Engineer: What surface of the target does the binder cover?

Analyst: A patch of helices, strands and loops, mixing charged and nonpolar side chains, on a phosphopantetheinyl transferase family protein from Marvinbryantia. All structures and outcomes here are computed, and none is measured.

Engineer: The target sequence is: MIYFCRKDLDSRGQKHGEQTGAARELLLAGLRLEYGIKQLPDIAADEMGKPYFPGMPQLFFNYSHCREGILCGISDAPIGVDLEPVREHKESLVRRVCHPREAALLQETEQKNPALTKIWVAKEAYLKYLGTGIRSDLRLLDMSAAVLHDEIRFGGCFLHFWRREDICMCACTEKPYSGELRQFEI

The starting minibinder, our first reference, is: DDLSDDELEEIFDELVDEAEELYEDGEDDDEEAADIFILSVFAKKYLDIPLKKQVEALKKAYNKEFN

Predicted structure:
Amino acid sequence: MIYFCRKDLDSRGQKHGEQTGAARELLLAGLRLEYGIKQLPDIAADEMGKPYFPGMPQLFFNYSHCREGILCGISDAPIGVDLEPVREHKESLVRRVCHPREAALLQETEQKNPALTKIWVAKEAYLKYLGTGIRSDLRLLDMSAAVLHDEIRFGGCFLHFWRREDICMCACTEKPYSGELRQFEI
Amino acid sequence: DDLSDDELEEIFDELVDEAEELYEDGEDDDEEAADIFILSVFAKKYLDIPLKKQVEALKKAYNKEFN
């Protein structure tokens, strides 16, 4: 299932270690709800830096955090998730991130900032699902369908999108995700 | 480098904040600010462990831009 926690912007929980700790708390809350797991299993990183459970390799998880919130996915199959606050559309970012079809579509799009951010989270969730690391060229991925739809197929996977205020979110899954975004308070 | 985990976390957070500020305040066509910003986002999401590698990657990006 996919879990979201909004962070209080007035608190000082902006350090990287505090963000990782909060993400692991959300992960444990989801593990308790879905699997009855009461203690966070040991977490290791693979060759590409993707975290996993070495003691439960059939249980997949992925999380993403920013100052505004935390997104976590737990599944019996590979999963990637990403969230970002809506970012300002800038030509330099489009040139670094976008496929030519995405760039052309963005020029015709009225709400450029959320559209670009949606493309970004789609690519990051997909790459995290694959576990290929940060060395992939984002411009080779054509996620232009994400601008118009909240459910898309890409690369044999399924991507599902949510937006809460100015936070864009994506989950990339092996099978279509039919659940709601579950919001927790931590 | 013998920094504590707390010290590394503070440096990481400062570098990420600076990268975001450079992007938001920069010119529309500032590719260097965009490169640092993209790296900071990836470091935050892919390289949670080990933190030392994340800090080194960001510092290298900043040194490249200022040298």

What does F to L at position 42 do, together with I to W at position 49?

Analyst: Binder F42 is in the second helix and I49 in the following loop. Neither has reliable contacts, since the starting design has no dependable placement on the target. Predicted binding is essentially unchanged. The pose stays uncertain, and neither edit is kept.

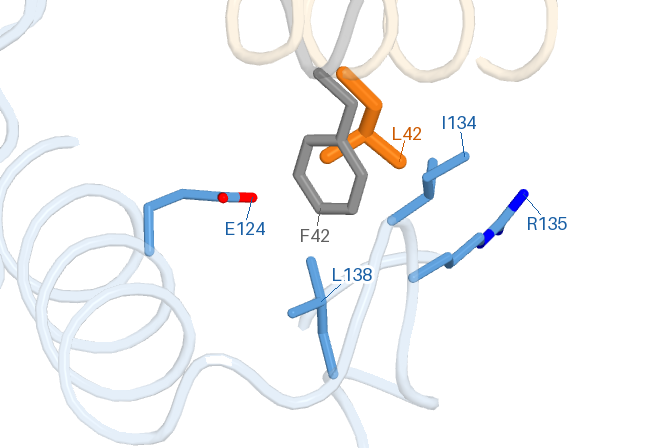
F to L at position 42 by target E124, I134, R135 and L138, with the old side chain gray, the new one orange and target residues blue. These views use one predicted model apiece and draw its polar contacts as dashes; the text goes by what most predictions agree on, which may be fewer bonds.

Engineer: And Y to N at position 23?

Analyst: Y23 is in the binder's first helix, also without assignable contacts. This variant is expected to be a weaker binder. With both poses uncertain, contacts cannot explain why, though asparagine generally suits helices poorly.

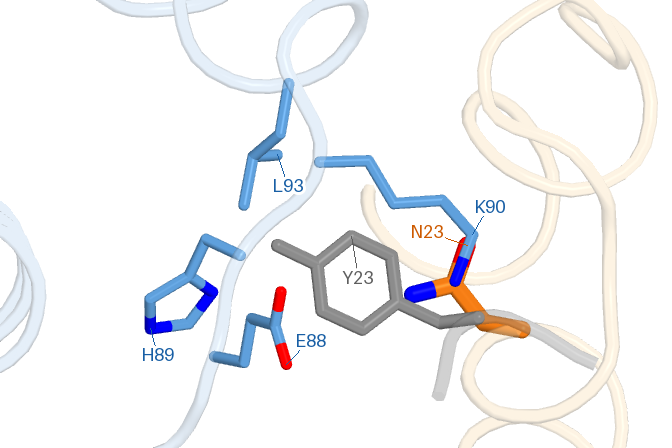
Y to N at position 23, with target E88, H89, K90 and L93.

Engineer: What about F to E at position 42?

Analyst: This puts an acid in place of the ring whose partners are unknown. It is predicted to improve binding greatly, and becomes the reference. The complex now has a well-defined pose, with binder E42 lying against target E124 and I134 and hydrogen bonding to the backbone of R135. That bond, unavailable to phenylalanine or leucine side chains, may outweigh the repulsion from E124.

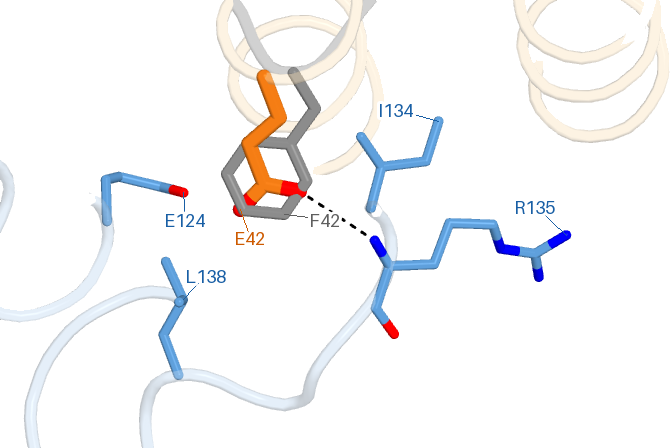
F to E at position 42, with target E124, I134, R135 and L138.

Engineer: Suppose we combine D to H at position 29 with Y to L at position 46?

Analyst: Both are binder loop residues. D29 grazes target S92 and R95, while Y46 rests against G49, K50, K128, G133 and I134. The pair is predicted to destabilize the complex. H29 remains marginal, L46 only brushes target M48 and G49, and binder L39 loses target I134 and R135. Losing the broad ring is a plausible cause, but the two effects cannot be separated.

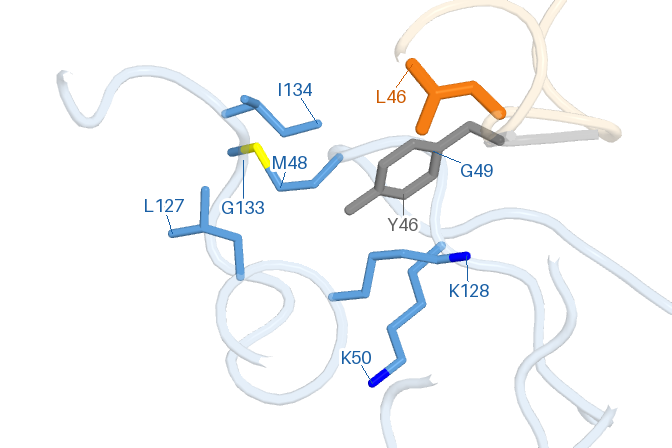
Y to L at position 46, with target M48, G49, K128, G133 and I134.

Engineer: How does Y to P at position 46 fare?

Analyst: It replaces that same well-packed tyrosine, this time alone. A far weaker binder is expected, and the pose becomes unreliable. Proline probably cannot fill the ring's space and may also distort the loop.

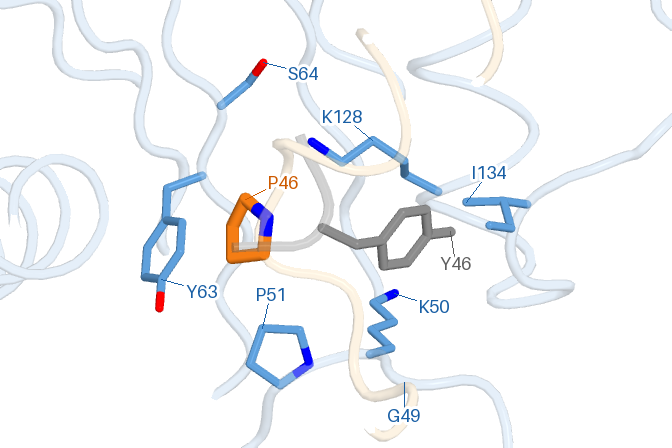
Y to P at position 46, laid onto the reference pose, with target G49, K128 and I134.

Engineer: What happens with E to K at position 24?

Analyst: Binder E24, in the first helix, hydrogen bonds through its backbone to target K90. Predicted binding hardly moves, so the reference stays. K24 keeps that bond, which presumably explains the tolerance for reversed charge. Some contacts elsewhere drop out, including binder E42's bond to target R135, so that bond cannot be the glutamate's whole contribution.

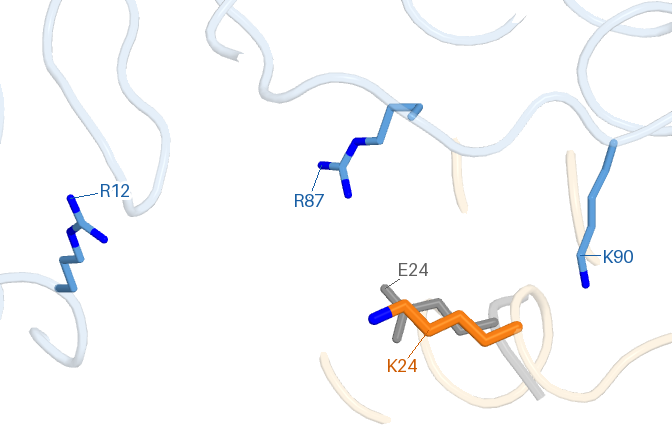
E to K at position 24, with target R12, R87 and K90.

Engineer: And A to P at position 43?

Analyst: Binder A43, in the second helix, makes only glancing contact with target I134. The edit is predicted to destabilize the complex severely, leaving no trustworthy pose. Proline lacks an amide hydrogen and likely disrupts the helix that presents E42.

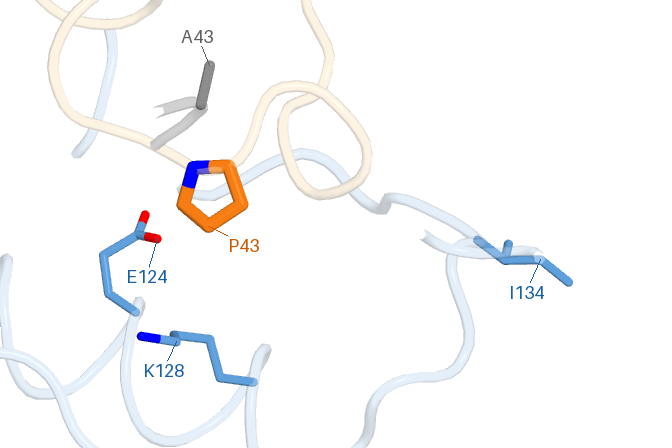
A to P at position 43, with target E124, K128 and I134.

Engineer: What does E to K at position 20 do?

Analyst: E20, in the binder's first helix, forms a salt bridge with target R87. The prediction is that binding is badly impaired. The variant has no clear placement, perhaps because lysine turns an attraction to the arginine into repulsion.

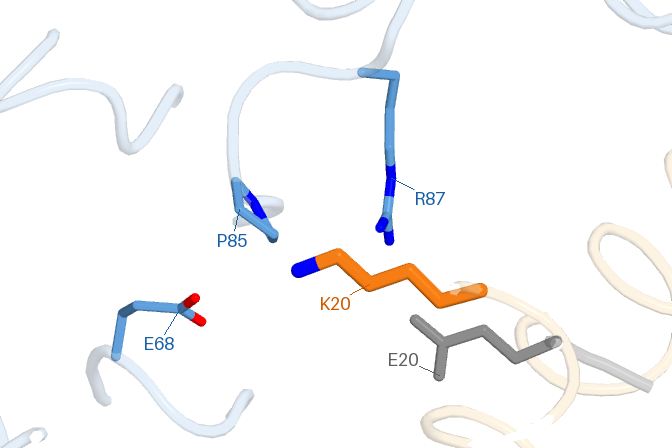
E to K at position 20, with target E68, P85 and R87.

Engineer: How about L to F at position 47?

Analyst: Binder L47, in the loop, lies against target T20, Y63 and H65, with its backbone bonded to H16 and T20. The variant is expected to be a stronger binder and becomes the reference. F47 keeps the H16 bond but packs against target G49 and I134, while binder Y46 gains hydrogen bonds to the backbone of target G131 and G133. The gain may come from reseating the whole loop.

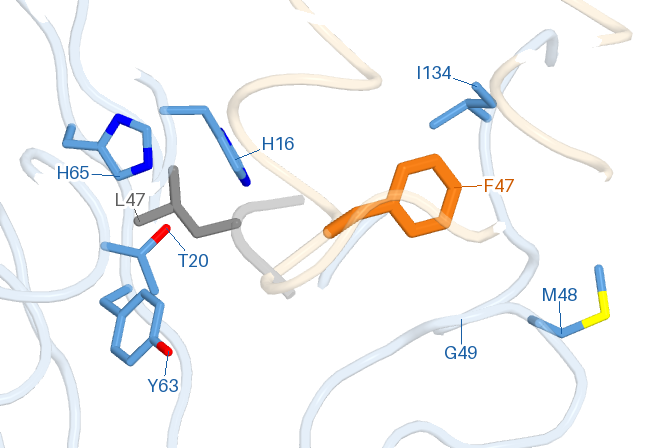
L to F at position 47, with target H16, T20, G49, Y63, H65 and I134.

Engineer: What about I to M at position 49?

Analyst: Binder I49, in the same loop, just brushes target H16. This edit is predicted to impair binding. M49 settles against target G49, but binder K44, K45 and Y46 lose contacts with target H65, K128 and G131, respectively. One added contact apparently does not pay for disturbing the neighbors.

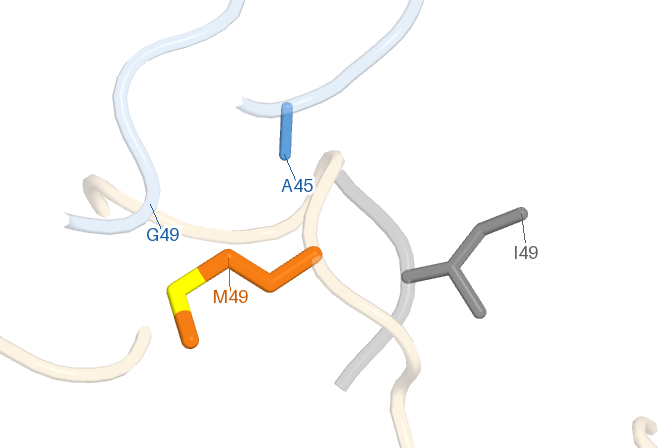
I to M at position 49, with target A45 and G49.

Engineer: And I to M at position 49 together with Q to K at position 54?

Analyst: Binder I49 again has its light touch on target H16, and Q54, in the third helix, has no lasting contact. Together the edits are predicted to stabilize the complex, and both are carried forward. M49 now reaches target G49 and I134, and K54 hydrogen bonds to H16. Other contacts shift, and binder E20 loses its bridge to target R87. Since methionine alone fares worse, the edit at 54 seems to make the difference, possibly only in combination.

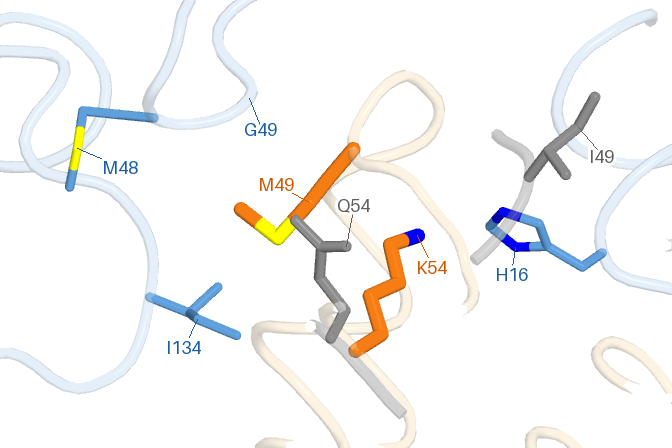
I to M at position 49 and Q to K at position 54, with the old binder laid onto the new pose by target H16, M48, G49 and I134.

Engineer: What does F to P at position 47 do?

Analyst: In the current reference, binder F47 lies against target Q19, T20, A23, Y63 and H65. Proline is predicted to improve binding, making this the reference. P47 touches only target T20 and Y63, while binder K45 gains a backbone bond to target K128. Proline may hold the loop in a favorable shape, which would matter more than bulk.

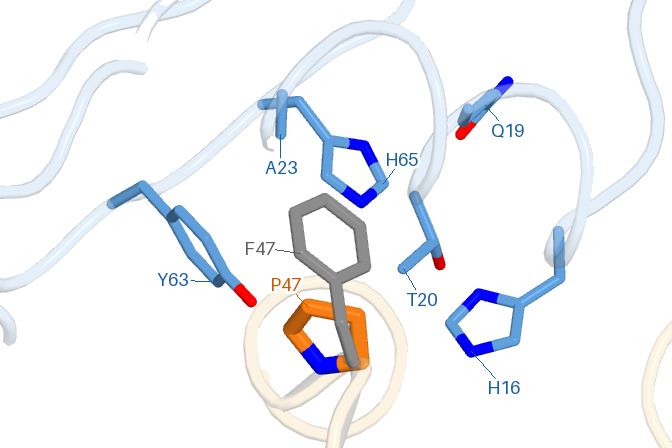
F to P at position 47, with target Q19, T20, A23, Y63 and H65.

Engineer: And E to H at position 42?

Analyst: Binder E42 packs against target I134 and the like-charged E124, and bonds to the backbone of R135. Histidine is expected to make a much weaker binder. H42 does bond to target E124 and the backbone of I134, and it touches L138. However, binder D35 loses its bridge to target R135, I38 leaves W120, and K44 loses its bond to H65. Glutamate seems to seat this helix better than any other residue tried here.

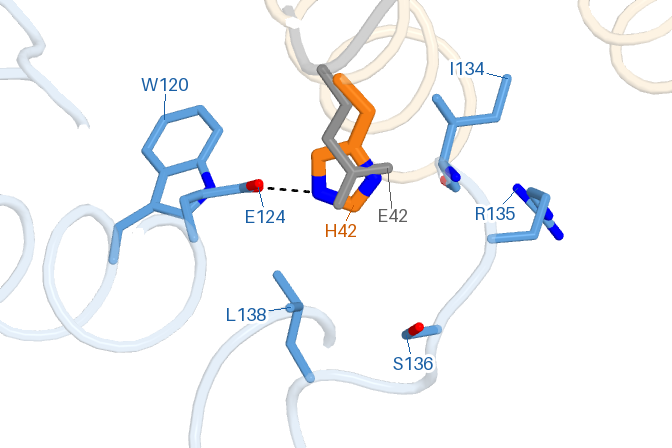
E to H at position 42, with target W120, E124, I134, R135 and L138.

Engineer: How does K to S at position 44 fare?

Analyst: Binder K44, late in the second helix, bonds to target H65 through its backbone. No real change in binding is predicted, and the edit is not kept. Serine makes the same bond, suggesting the side chain matters little.

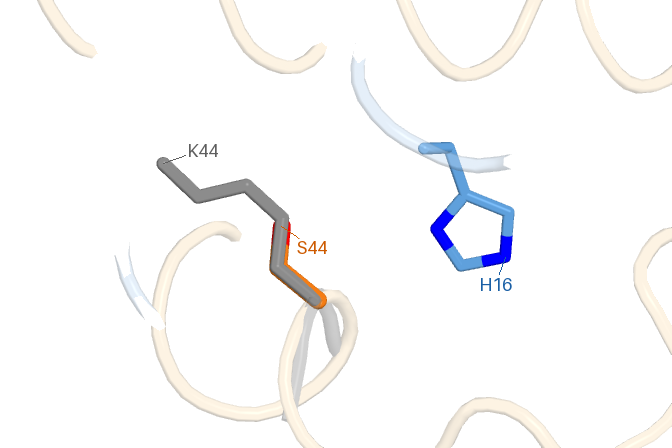
K to S at position 44, with target H16.

Engineer: What about D to I at position 13?

Analyst: D13, in the binder's first helix, skims target K15 and H16. The variant is expected to bind about as well as the reference, which stays. I13 makes no persistent contact, so there was probably little to lose.

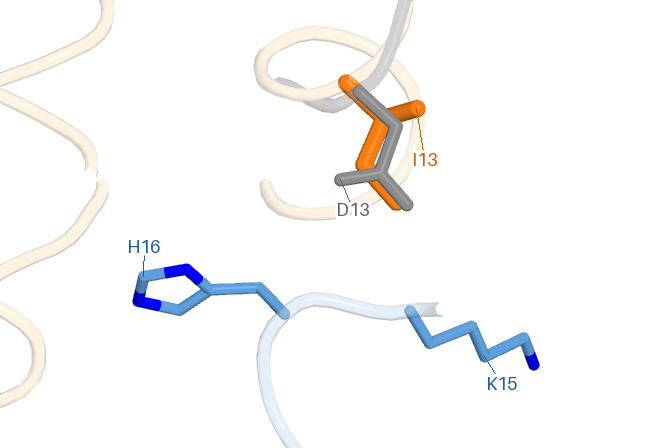
D to I at position 13, with target K15 and H16.

Engineer: And E to Q at position 31?

Analyst: Binder E31, in the second helix, lies against target S92, R95 and R96 and forms a salt bridge with R95. The complex is predicted to be destabilized. Q31 hydrogen bonds to target R95 and the backbone of S92, but the bridge is gone, as is binder D35's bridge to target R135. This arginine-rich patch likely prefers a full negative charge.

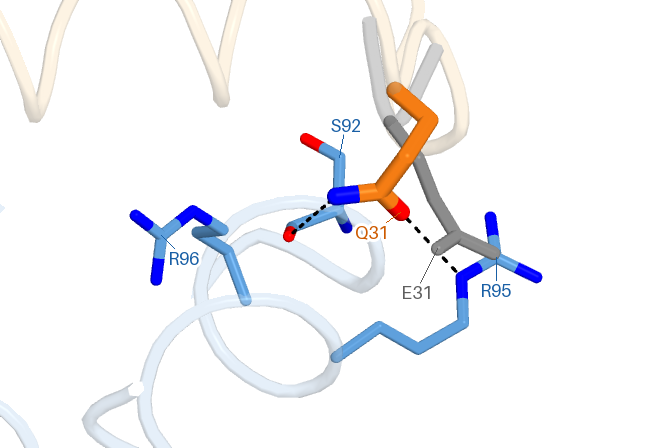
E to Q at position 31, with target S92, R95 and R96.

Engineer: What if D to E at position 28 comes with F to D at position 37?

Analyst: Binder D28, in a loop, makes backbone bonds with target E91 and S92. F37, in the second helix, rests on target W120. The pair is predicted to impair binding heavily. E28 still bonds to both partners, while D37 trades W120 for a salt bridge with target R87. Binder K44 and K45 lose bonds to target H65 and L83. Lost aromatic packing is a likely cause, though neither edit is tested alone.

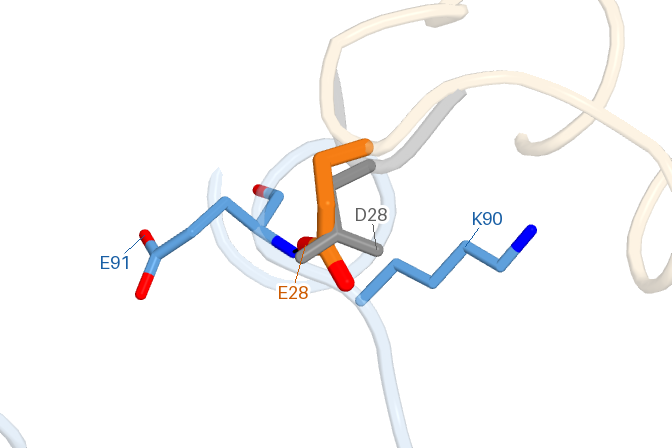
D to E at position 28, with target K90 and E91.

Engineer: And K to L at position 54?

Analyst: Binder K54 hydrogen bonds to target H16. Predicted binding stays about level, so lysine remains. L54 only grazes target I134, while binder L51 picks up H16. The lysine's bond thus seems replaceable, and does not by itself explain the earlier gain.

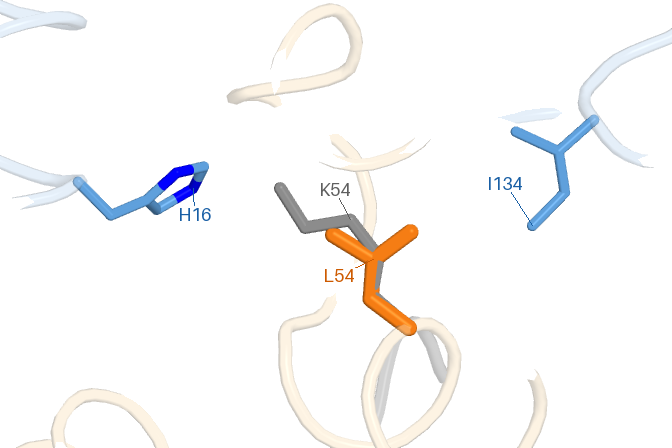
K to L at position 54, with target H16 and I134.

Engineer: Which design comes out best overall?

Analyst: The one carrying E42, P47, M49 and K54. It has a well-defined modelled interface and is expected to be a far stronger binder than the start.

Its sequence is: DDLSDDELEEIFDELVDEAEELYEDGEDDDEEAADIFILSVEAKKYPDMPLKKKVEALKKAYNKEFN

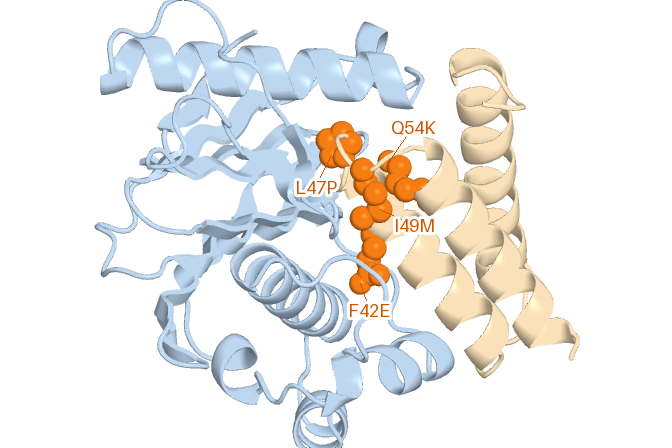
The whole final complex, with the target pale blue, the binder pale orange and side chains that differ from the start as orange spheres.

Engineer: So what does this target want from a binder?

Analyst: The predictions favor an intact second helix with acidic and nonpolar anchors. They prefer glutamate at binder position 42, beside target I134 and R135, and at 31, facing R95. Binder D35 also bridges target R96 and R135, while F37, I38 and V41 cover W120, although these are not tested singly.

Beyond that helix, binder K45 pairs with target D82 and E84. The loop does best with tyrosine at 46, proline at 47 against target T20 and Y63, and methionine at 49 only when 54 changes too. Binder positions 13, 24 and 44 tolerate the substitutions tried, and 54 accepts lysine or leucine.

The predictions argue against proline at binder positions 43 or 46, lysine at 20, histidine at 42, neutralizing 31 and, less certainly, asparagine at 23 or an acid at 37. They also disfavor gaining a local contact at the cost of the neighbors' fit.